# Minibinder interface with the ribonuclease P protein component

Target, the ribonuclease P protein component from an unclassified Ferrovum: MANEKSFVGCDFNAVLARRCGKRGKLFRLFALPNGLDYGRFGQTVAKKICPKAVSRNYMKRVTRQLFRKHASDLMGLDVVLMHQTPFTSFTYNDVALEFEYLVKAIQSCRDLSSI

Starting minibinder, 71 residues: EQTEEEQERGRRFLRRVLRRLLRIIRRQIRSGEASEEQIRENIEIAIELIKILRNPSDFEYAPLDEESLNQ

Here is the predicted structure of the unmutated complex.
């Protein structure tokens, strides 16, 4: 009871039972509760999967925009996005749909009783 | 031109995430509260994070949240 007043993050046991990682075709997301009232986001891309810097910068820009669009859904989470497959502007709709799906899939990582 | 400071800050974030993830995996195995699928997925993520951290020249990290720092 008293622990919830301090914005203490998710109970460690609750994280053990919850889905905090999900892999799609383009991305893999992993999330952990952070005990804050905002989300933090990091992304990585292997140069081997996307050798051209211009293409990597495009992909990083798109995912940053998608994170910003879904910021309310990512509040209270530390999120790592790992690029699995390169994409271009021709496939943006598929990219956005997968991002949304993965964000929804990791929502159970959040401790709803402490929000 | 990407700054080395920005990349190193990102690697520190990933190390913290990896530490927390390894503790979760250890407890999942000991407690049996998670399915084999969940444990396997977490192990795959940990392996990927380790690969990124051991091969920094092979990966790029984008900053945590540049927009929240500006607003």
């Amino acid at each position: 009871m008293a622990n919830e007043k301090s914005f203490v993050g998710c109970d460690f046991n609750a994280v053990l039972a919850r889905r905090c990682g999900k892999r799609g075709k383009l991305f893999r997301l992993f999330a952990l509760p952070n005990g804050l009232d905002y989300g933090r986001f990091g992304q990585t891309v292997a140069k081997k999967i996307c050798p051209k810097a211009v293409s990597r910068n495009y992909m990083k820009r798109v995912t940053r925009q998608l994170f910003r669009k879904h910021a309310s859904d990512l509040m209270g989470l530390d999120v790592v996005l790992m690029h699995q497959t390169p994409f271009t502007s021709f496939t943006y709709n598929d990219v956005a749909l997968e991002f949304e799906y993965l964000v929804k899939a990791i929502q159970s990582c959040r401790d709803l009783s402490s929000i | 031109e990407q700054t080395e400071e920005e990349q190193e800050r990102g690697r520190r974030f990933l190390r913290r995430v990896l530490r927390r993830l390894l503790r979760i995996i250890r407890r999942q195995i000991r407690s049996g509260e998670a399915s084999e699928e969940q444990i396997r997925e977490n192990i795959e993520i940990a392996i990927e994070l380790i690969k990124i951290l051991r091969n920094p020249s092979d990966f790029e990290y984008a900053p945590l949240d540049e927009e929240s720092l500006n607003q």

The site centres on the target's β-sheet. The binder's first two helices cover target Phe30, Leu32, Thr44, Val80 and Met82, with salt bridges to target Arg19, Arg28 and Asp78 around them. A binder strand pairs with the backbone of target Phe41, Gln43 and Val45, then leads into a short third helix.

All structures here come from modelling, and each effect on binding is a prediction drawn from them, not a measurement. Each candidate is made from and compared with the current lead, initially the starting design. Residues belong to the binder unless marked as the target's.

## The paired strand and neighbouring helices

Pro63Phe gives a predicted gain in binding. Proline only grazes target Phe41 and Arg64, whereas phenylalanine rests against target Arg40, and Phe13 picks up target Val79. Proline lacks a backbone NH and fits strands poorly, so its removal may matter more than the new ring. This candidate becomes the current lead.

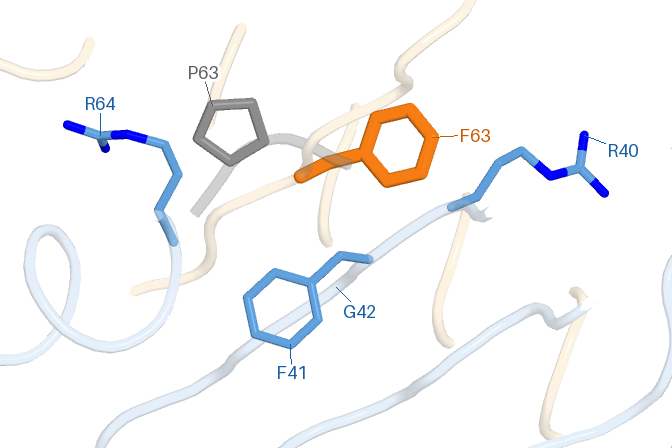
Pro63Phe beside target Arg40, Phe41 and Arg64, with the old side chain gray, the new one orange and target residues blue. Only one of the repeated predictions is pictured each time, with dashes for its possible hydrogen bonds; the description keeps to bonds found in a majority of the models.

Glu48Val, in the second helix, leaves predicted binding about the same. Valine keeps the contact with target Met82 but gives up a salt bridge to target Arg28 and a hydrogen bond to target Gln84, suggesting that these polar links add little net benefit. The edit is not kept.

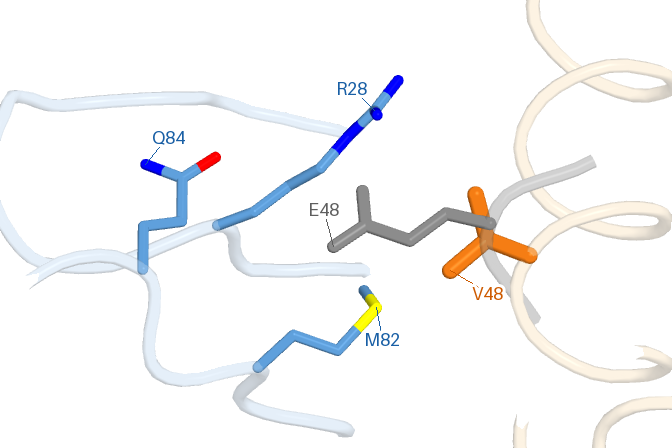
Glu48Val with target Arg28, Met82 and Gln84.

With Ala62Leu, predicted binding hardly moves. Both residues pack against target Gln43 and pair with its backbone, and leucine also reaches target Lys60. The backbone pairing is probably what this strand position mainly supplies, and alanine stays.

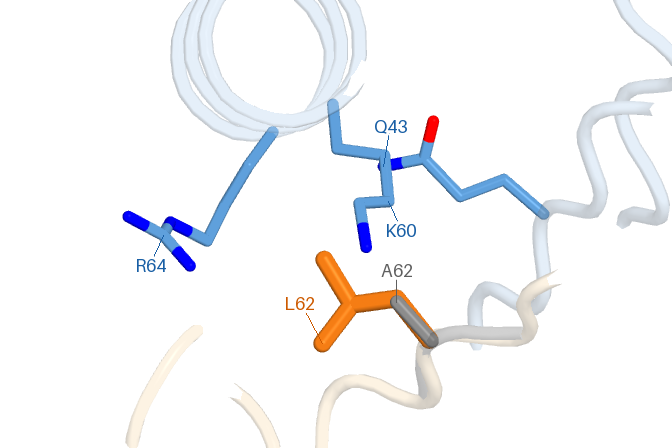
Ala62Leu near target Gln43, Lys60 and Arg64.

Arg27Lys and Leu69Glu together bring no clear predicted change. In the first helix, lysine settles against target Phe12 and Leu16, which arginine only brushes, while position 69 has no stable partner either way. The added packing seems too peripheral to count, and neither edit is retained.

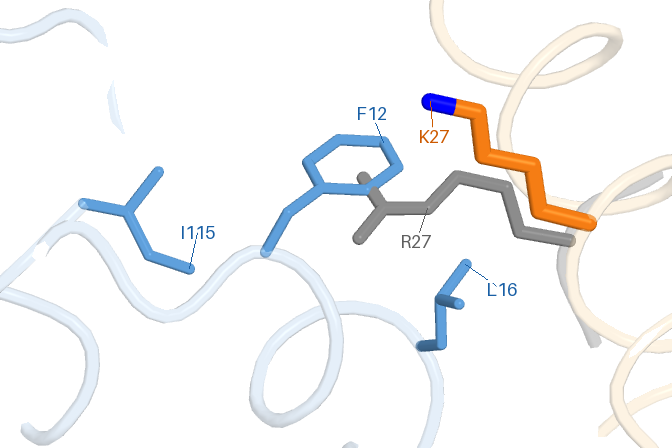
Arg27Lys with target Phe12, Leu16 and Ile115.

Arg27Ser with Asp58His is predicted to be neutral. Serine makes no lasting target contact, and nearby Gln28 lets go of target Leu16. Histidine preserves the loop's backbone hydrogen bond with target Lys47, which needs no particular side chain. The current lead stands.

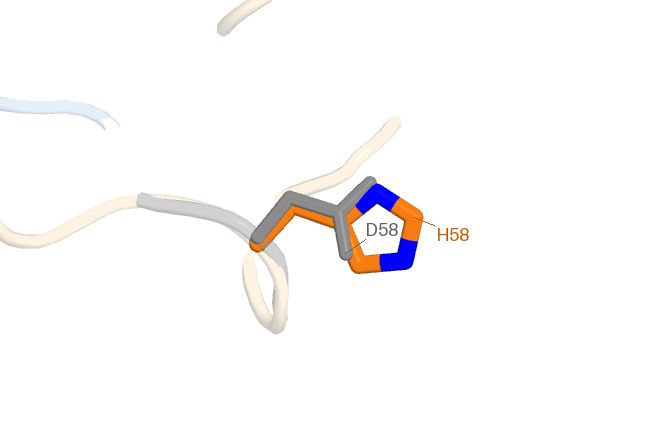
Asp58His, with no target residue close enough to be drawn.

Combining Phe63Val and Leu64Ser leaves predicted binding level, and the pair is set aside. Valine loses the packing against target Arg40. Serine retains the backbone bond to target Phe41 and contact with target Arg64, but sheds leucine's packing against target Phe41, Phe67 and Arg68. This tolerance fits the idea that the earlier gain comes from removing proline.

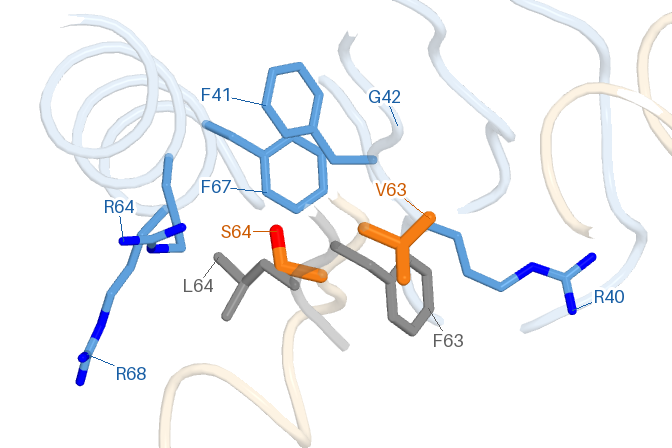
Phe63Val and Leu64Ser among target Arg40, Phe41, Arg64, Phe67 and Arg68.

## The rim of the site

Glu66Gln plus Leu69Ile, both in the third helix, yields neither a predicted gain nor a loss. Glutamine leans on target Tyr38, which glutamate only skims, and isoleucine just reaches target Arg68. Leu64 meanwhile loses target Phe67, possibly offsetting these small additions. Both edits are dropped.

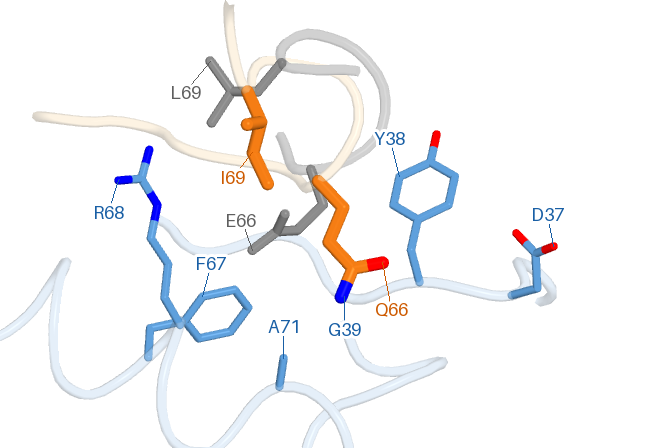
Glu66Gln and Leu69Ile near target Tyr38, Phe67 and Arg68.

Predicted binding stays similar with Gln38Asn and Glu67Met. Asparagine keeps the second helix's hydrogen bond to the backbone of target Ala17 and adds one to that of target Arg18. Methionine lies against target Tyr38 as glutamate does. The replacements appear to do much the same jobs, and neither is adopted.

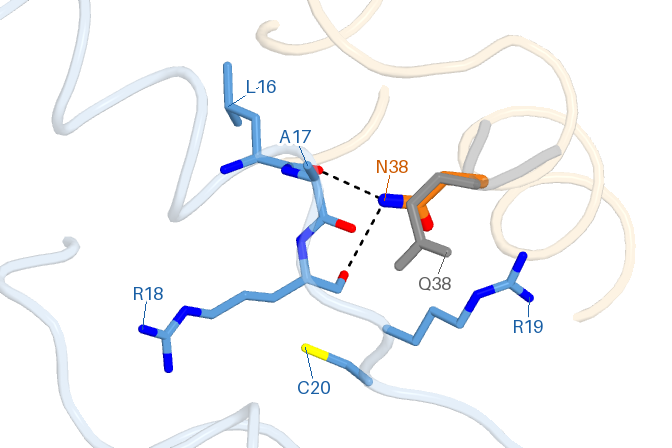
Gln38Asn beside target Leu16, Ala17, Arg18 and Arg19.

The candidate carrying Gln28Leu and Glu33Lys is predicted to bind about as well as the current lead, which stays. Leucine cannot reproduce glutamine's hydrogen bond to the backbone of target Leu16 and loses the packing there too. In the adjoining loop, glutamate's faint contact with target Asn13 gives way to a lysine with no regular partner. This edge seems to contribute little.

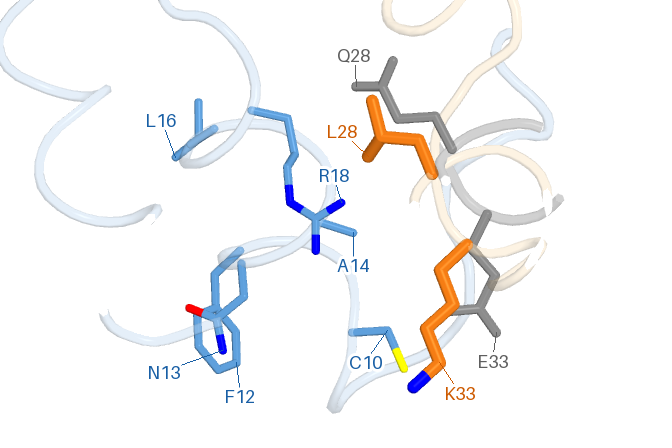
Gln28Leu and Glu33Lys with target Asn13, Ala14 and Leu16.

## The face and edge of the sheet

Glu60Asp makes no appreciable difference to predicted binding. The shorter acid still forms salt bridges with target Arg56 and Lys60 and pairs with the backbone of target Val45. Either length apparently suits this basic patch, and glutamate remains.

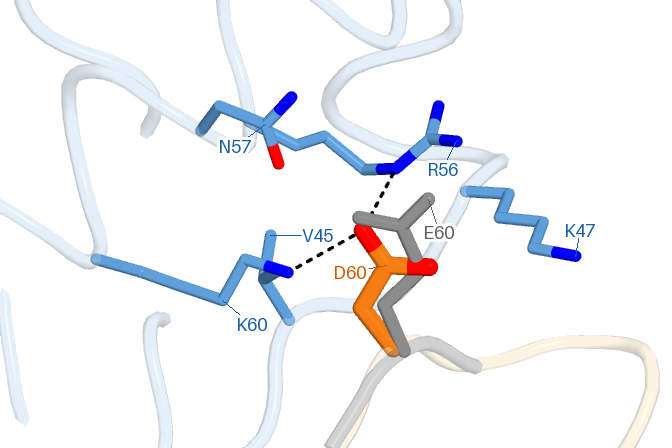
Glu60Asp with target Val45, Arg56 and Lys60.

For Glu44Thr with Leu49Phe, the prediction is essentially unchanged binding. Threonine forfeits a salt bridge to target Arg28, while phenylalanine spreads over target Phe30, Val80 and Met82, a patch leucine scarcely reaches. The effects could cancel or both be small. Neither edit goes forward.

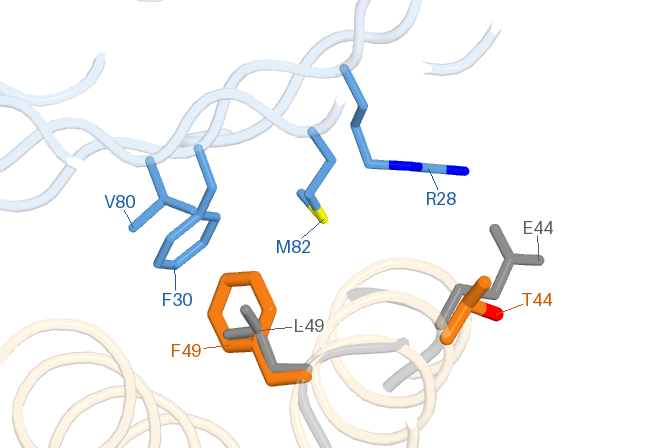
Glu44Thr and Leu49Phe with target Arg28, Phe30, Val80 and Met82.

Phe63Tyr and Glu67Leu have little predicted effect together. Tyrosine covers target Arg40 as phenylalanine does, consistent with a conservative swap. Leucine removes an acid from beside target Asp37 but also loses contact with target Tyr38. The current lead is unchanged.

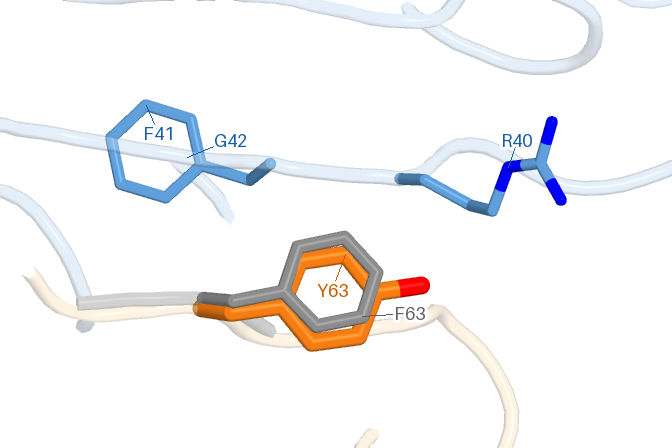
Phe63Tyr beside target Arg40, Phe41 and Gly42.

Phe13Asp with Leu14Met, in the first helix, is predicted to weaken binding greatly. Phe13 lies across target Arg40, Gly42, Asp78 and Val79, and aspartate holds none of these contacts. Methionine keeps target Thr44 and Val80 but loses target Gly42. Trading a broad ring for a negative charge near target Asp78 is a plausible cause, although the two edits are not tested separately. Both are discarded.

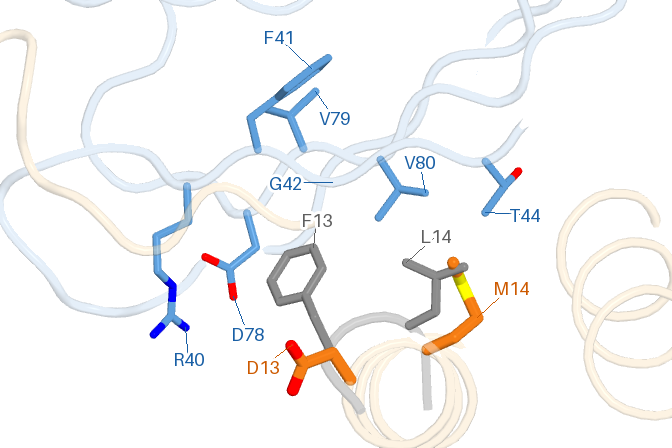
Phe13Asp and Leu14Met with target Arg40, Gly42, Thr44, Asp78, Val79 and Val80.

## The third helix, strand and helix-linking loop

Glu67Arg leaves predicted binding where it is. Arginine turns the like-charge approach to target Asp37 into a salt bridge and still touches target Tyr38, but Leu64 loses target Phe67 and Arg68. Competition from water may limit the value of a charge pair at the rim. Glutamate is retained.

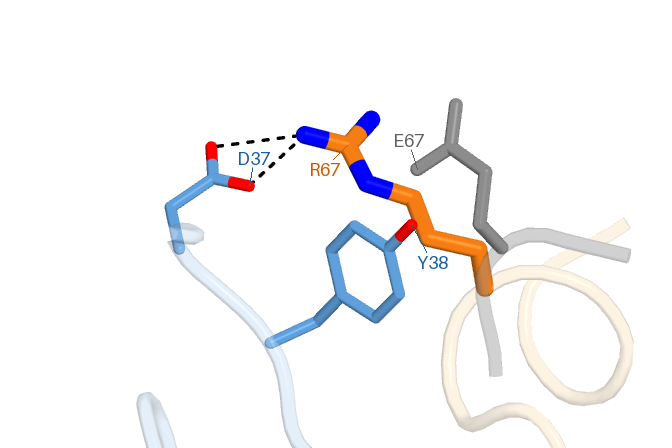
Glu67Arg with target Asp37 and Tyr38.

Glu67Gln and Leu69Trp produce no clear predicted shift. Tryptophan reaches target Tyr38, Gly39 and Phe67 from a previously unengaged position, while glutamine leaves target Asp37 and Tyr38. Hydrogen bonds to target Leu16 and Ala17 also disappear, so contact seems to be redistributed more than added. The pair is not kept.

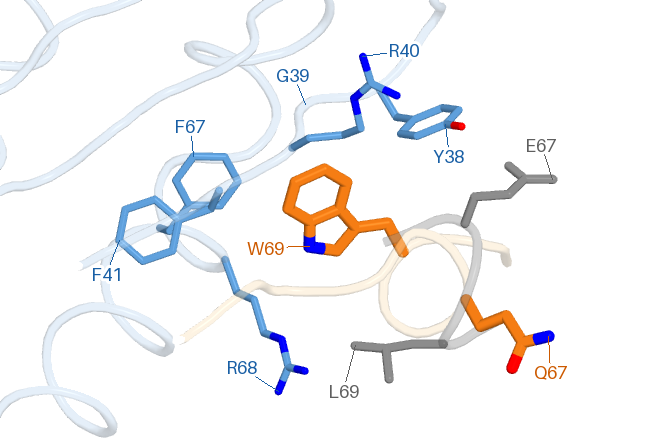
Glu67Gln and Leu69Trp near target Tyr38, Gly39 and Phe67, with the old binder laid onto the new pose.

Phe59Leu, at the start of the strand, brings a large predicted loss. Leucine still meets target Ala46 and even adds target Val45, so the local contacts do not explain the result. Leu14 loses target Gly42 and Thr44, hinting that the ring may help position the first helix. Phenylalanine stays.

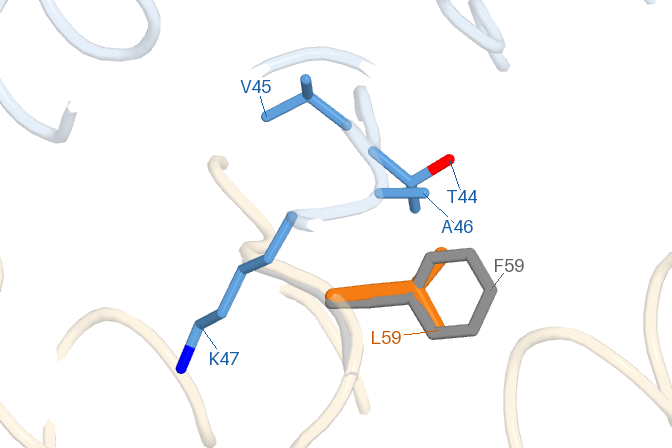
Phe59Leu beside target Thr44, Val45, Ala46 and Lys47.

With Glu33Lys and Leu64Tyr, predicted binding is stronger. Lysine packs against target Asn13, which glutamate only grazes. Tyrosine keeps leucine's backbone bond to target Phe41 and its packing against target Phe41 and Arg64, but releases target Phe67 and Arg68. Leu69 now meets target Phe67, and the Ser68 backbone hydrogen-bonds to target Arg64.

A better-seated third helix may explain the gain, but neither edit is tested alone, so the credit belongs to the pair. Both are carried forward.

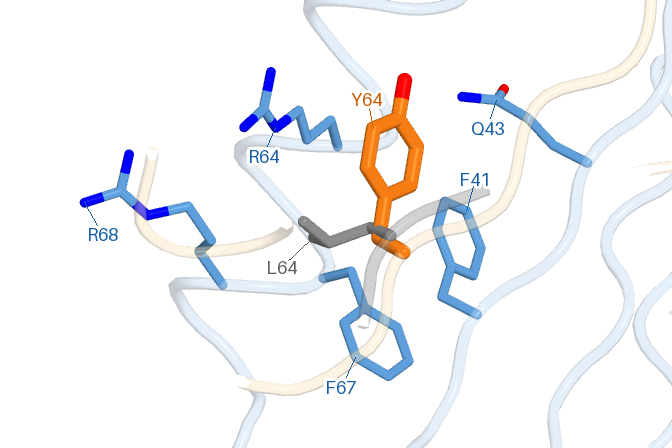
Leu64Tyr with target Phe41, Gln43, Arg64, Phe67 and Arg68.

## The whole interface

The best design combines Glu33Lys, Pro63Phe and Leu64Tyr. Its predicted binding is far stronger than the starting design's, and its interface is modelled with confidence.

Final sequence: EQTEEEQERGRRFLRRVLRRLLRIIRRQIRSGKASEEQIRENIEIAIELIKILRNPSDFEYAFYDEESLNQ

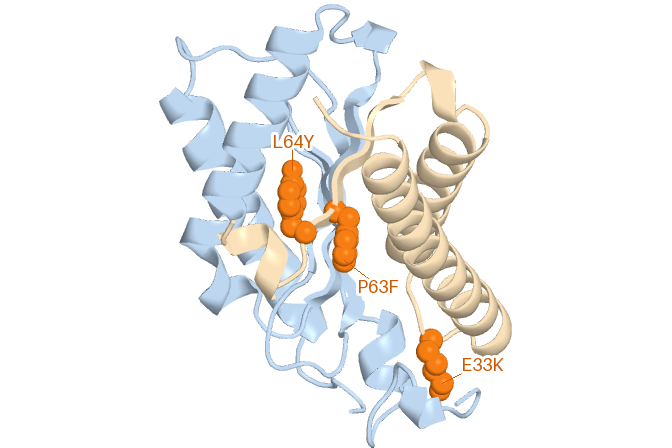
The final complex, with the target pale blue, the binder pale orange and side chains that differ from the start as orange spheres.

The predictions favor a nonpolar helical face over the target's sheet, built from Phe13, Leu14, Val17, Leu21, Ile45 and Ile52. Around it, Arg20 pairs with target Asp78, and acids at 37, 41 and 60 meet target Arg19, Arg56 and Lys60. Of these charged positions only 60 is varied, and it accepts either acid.

They also favor backbone pairing from 58 through 64, with phenylalanine at 59, a non-proline residue such as phenylalanine at 63, and tyrosine at 64 together with lysine at 33. Extra packing or charge matching at the rim otherwise offers little predicted benefit. The changes to avoid are restoring proline at 63, shrinking Phe59 to leucine, and replacing Phe13 and Leu14 with aspartate and methionine.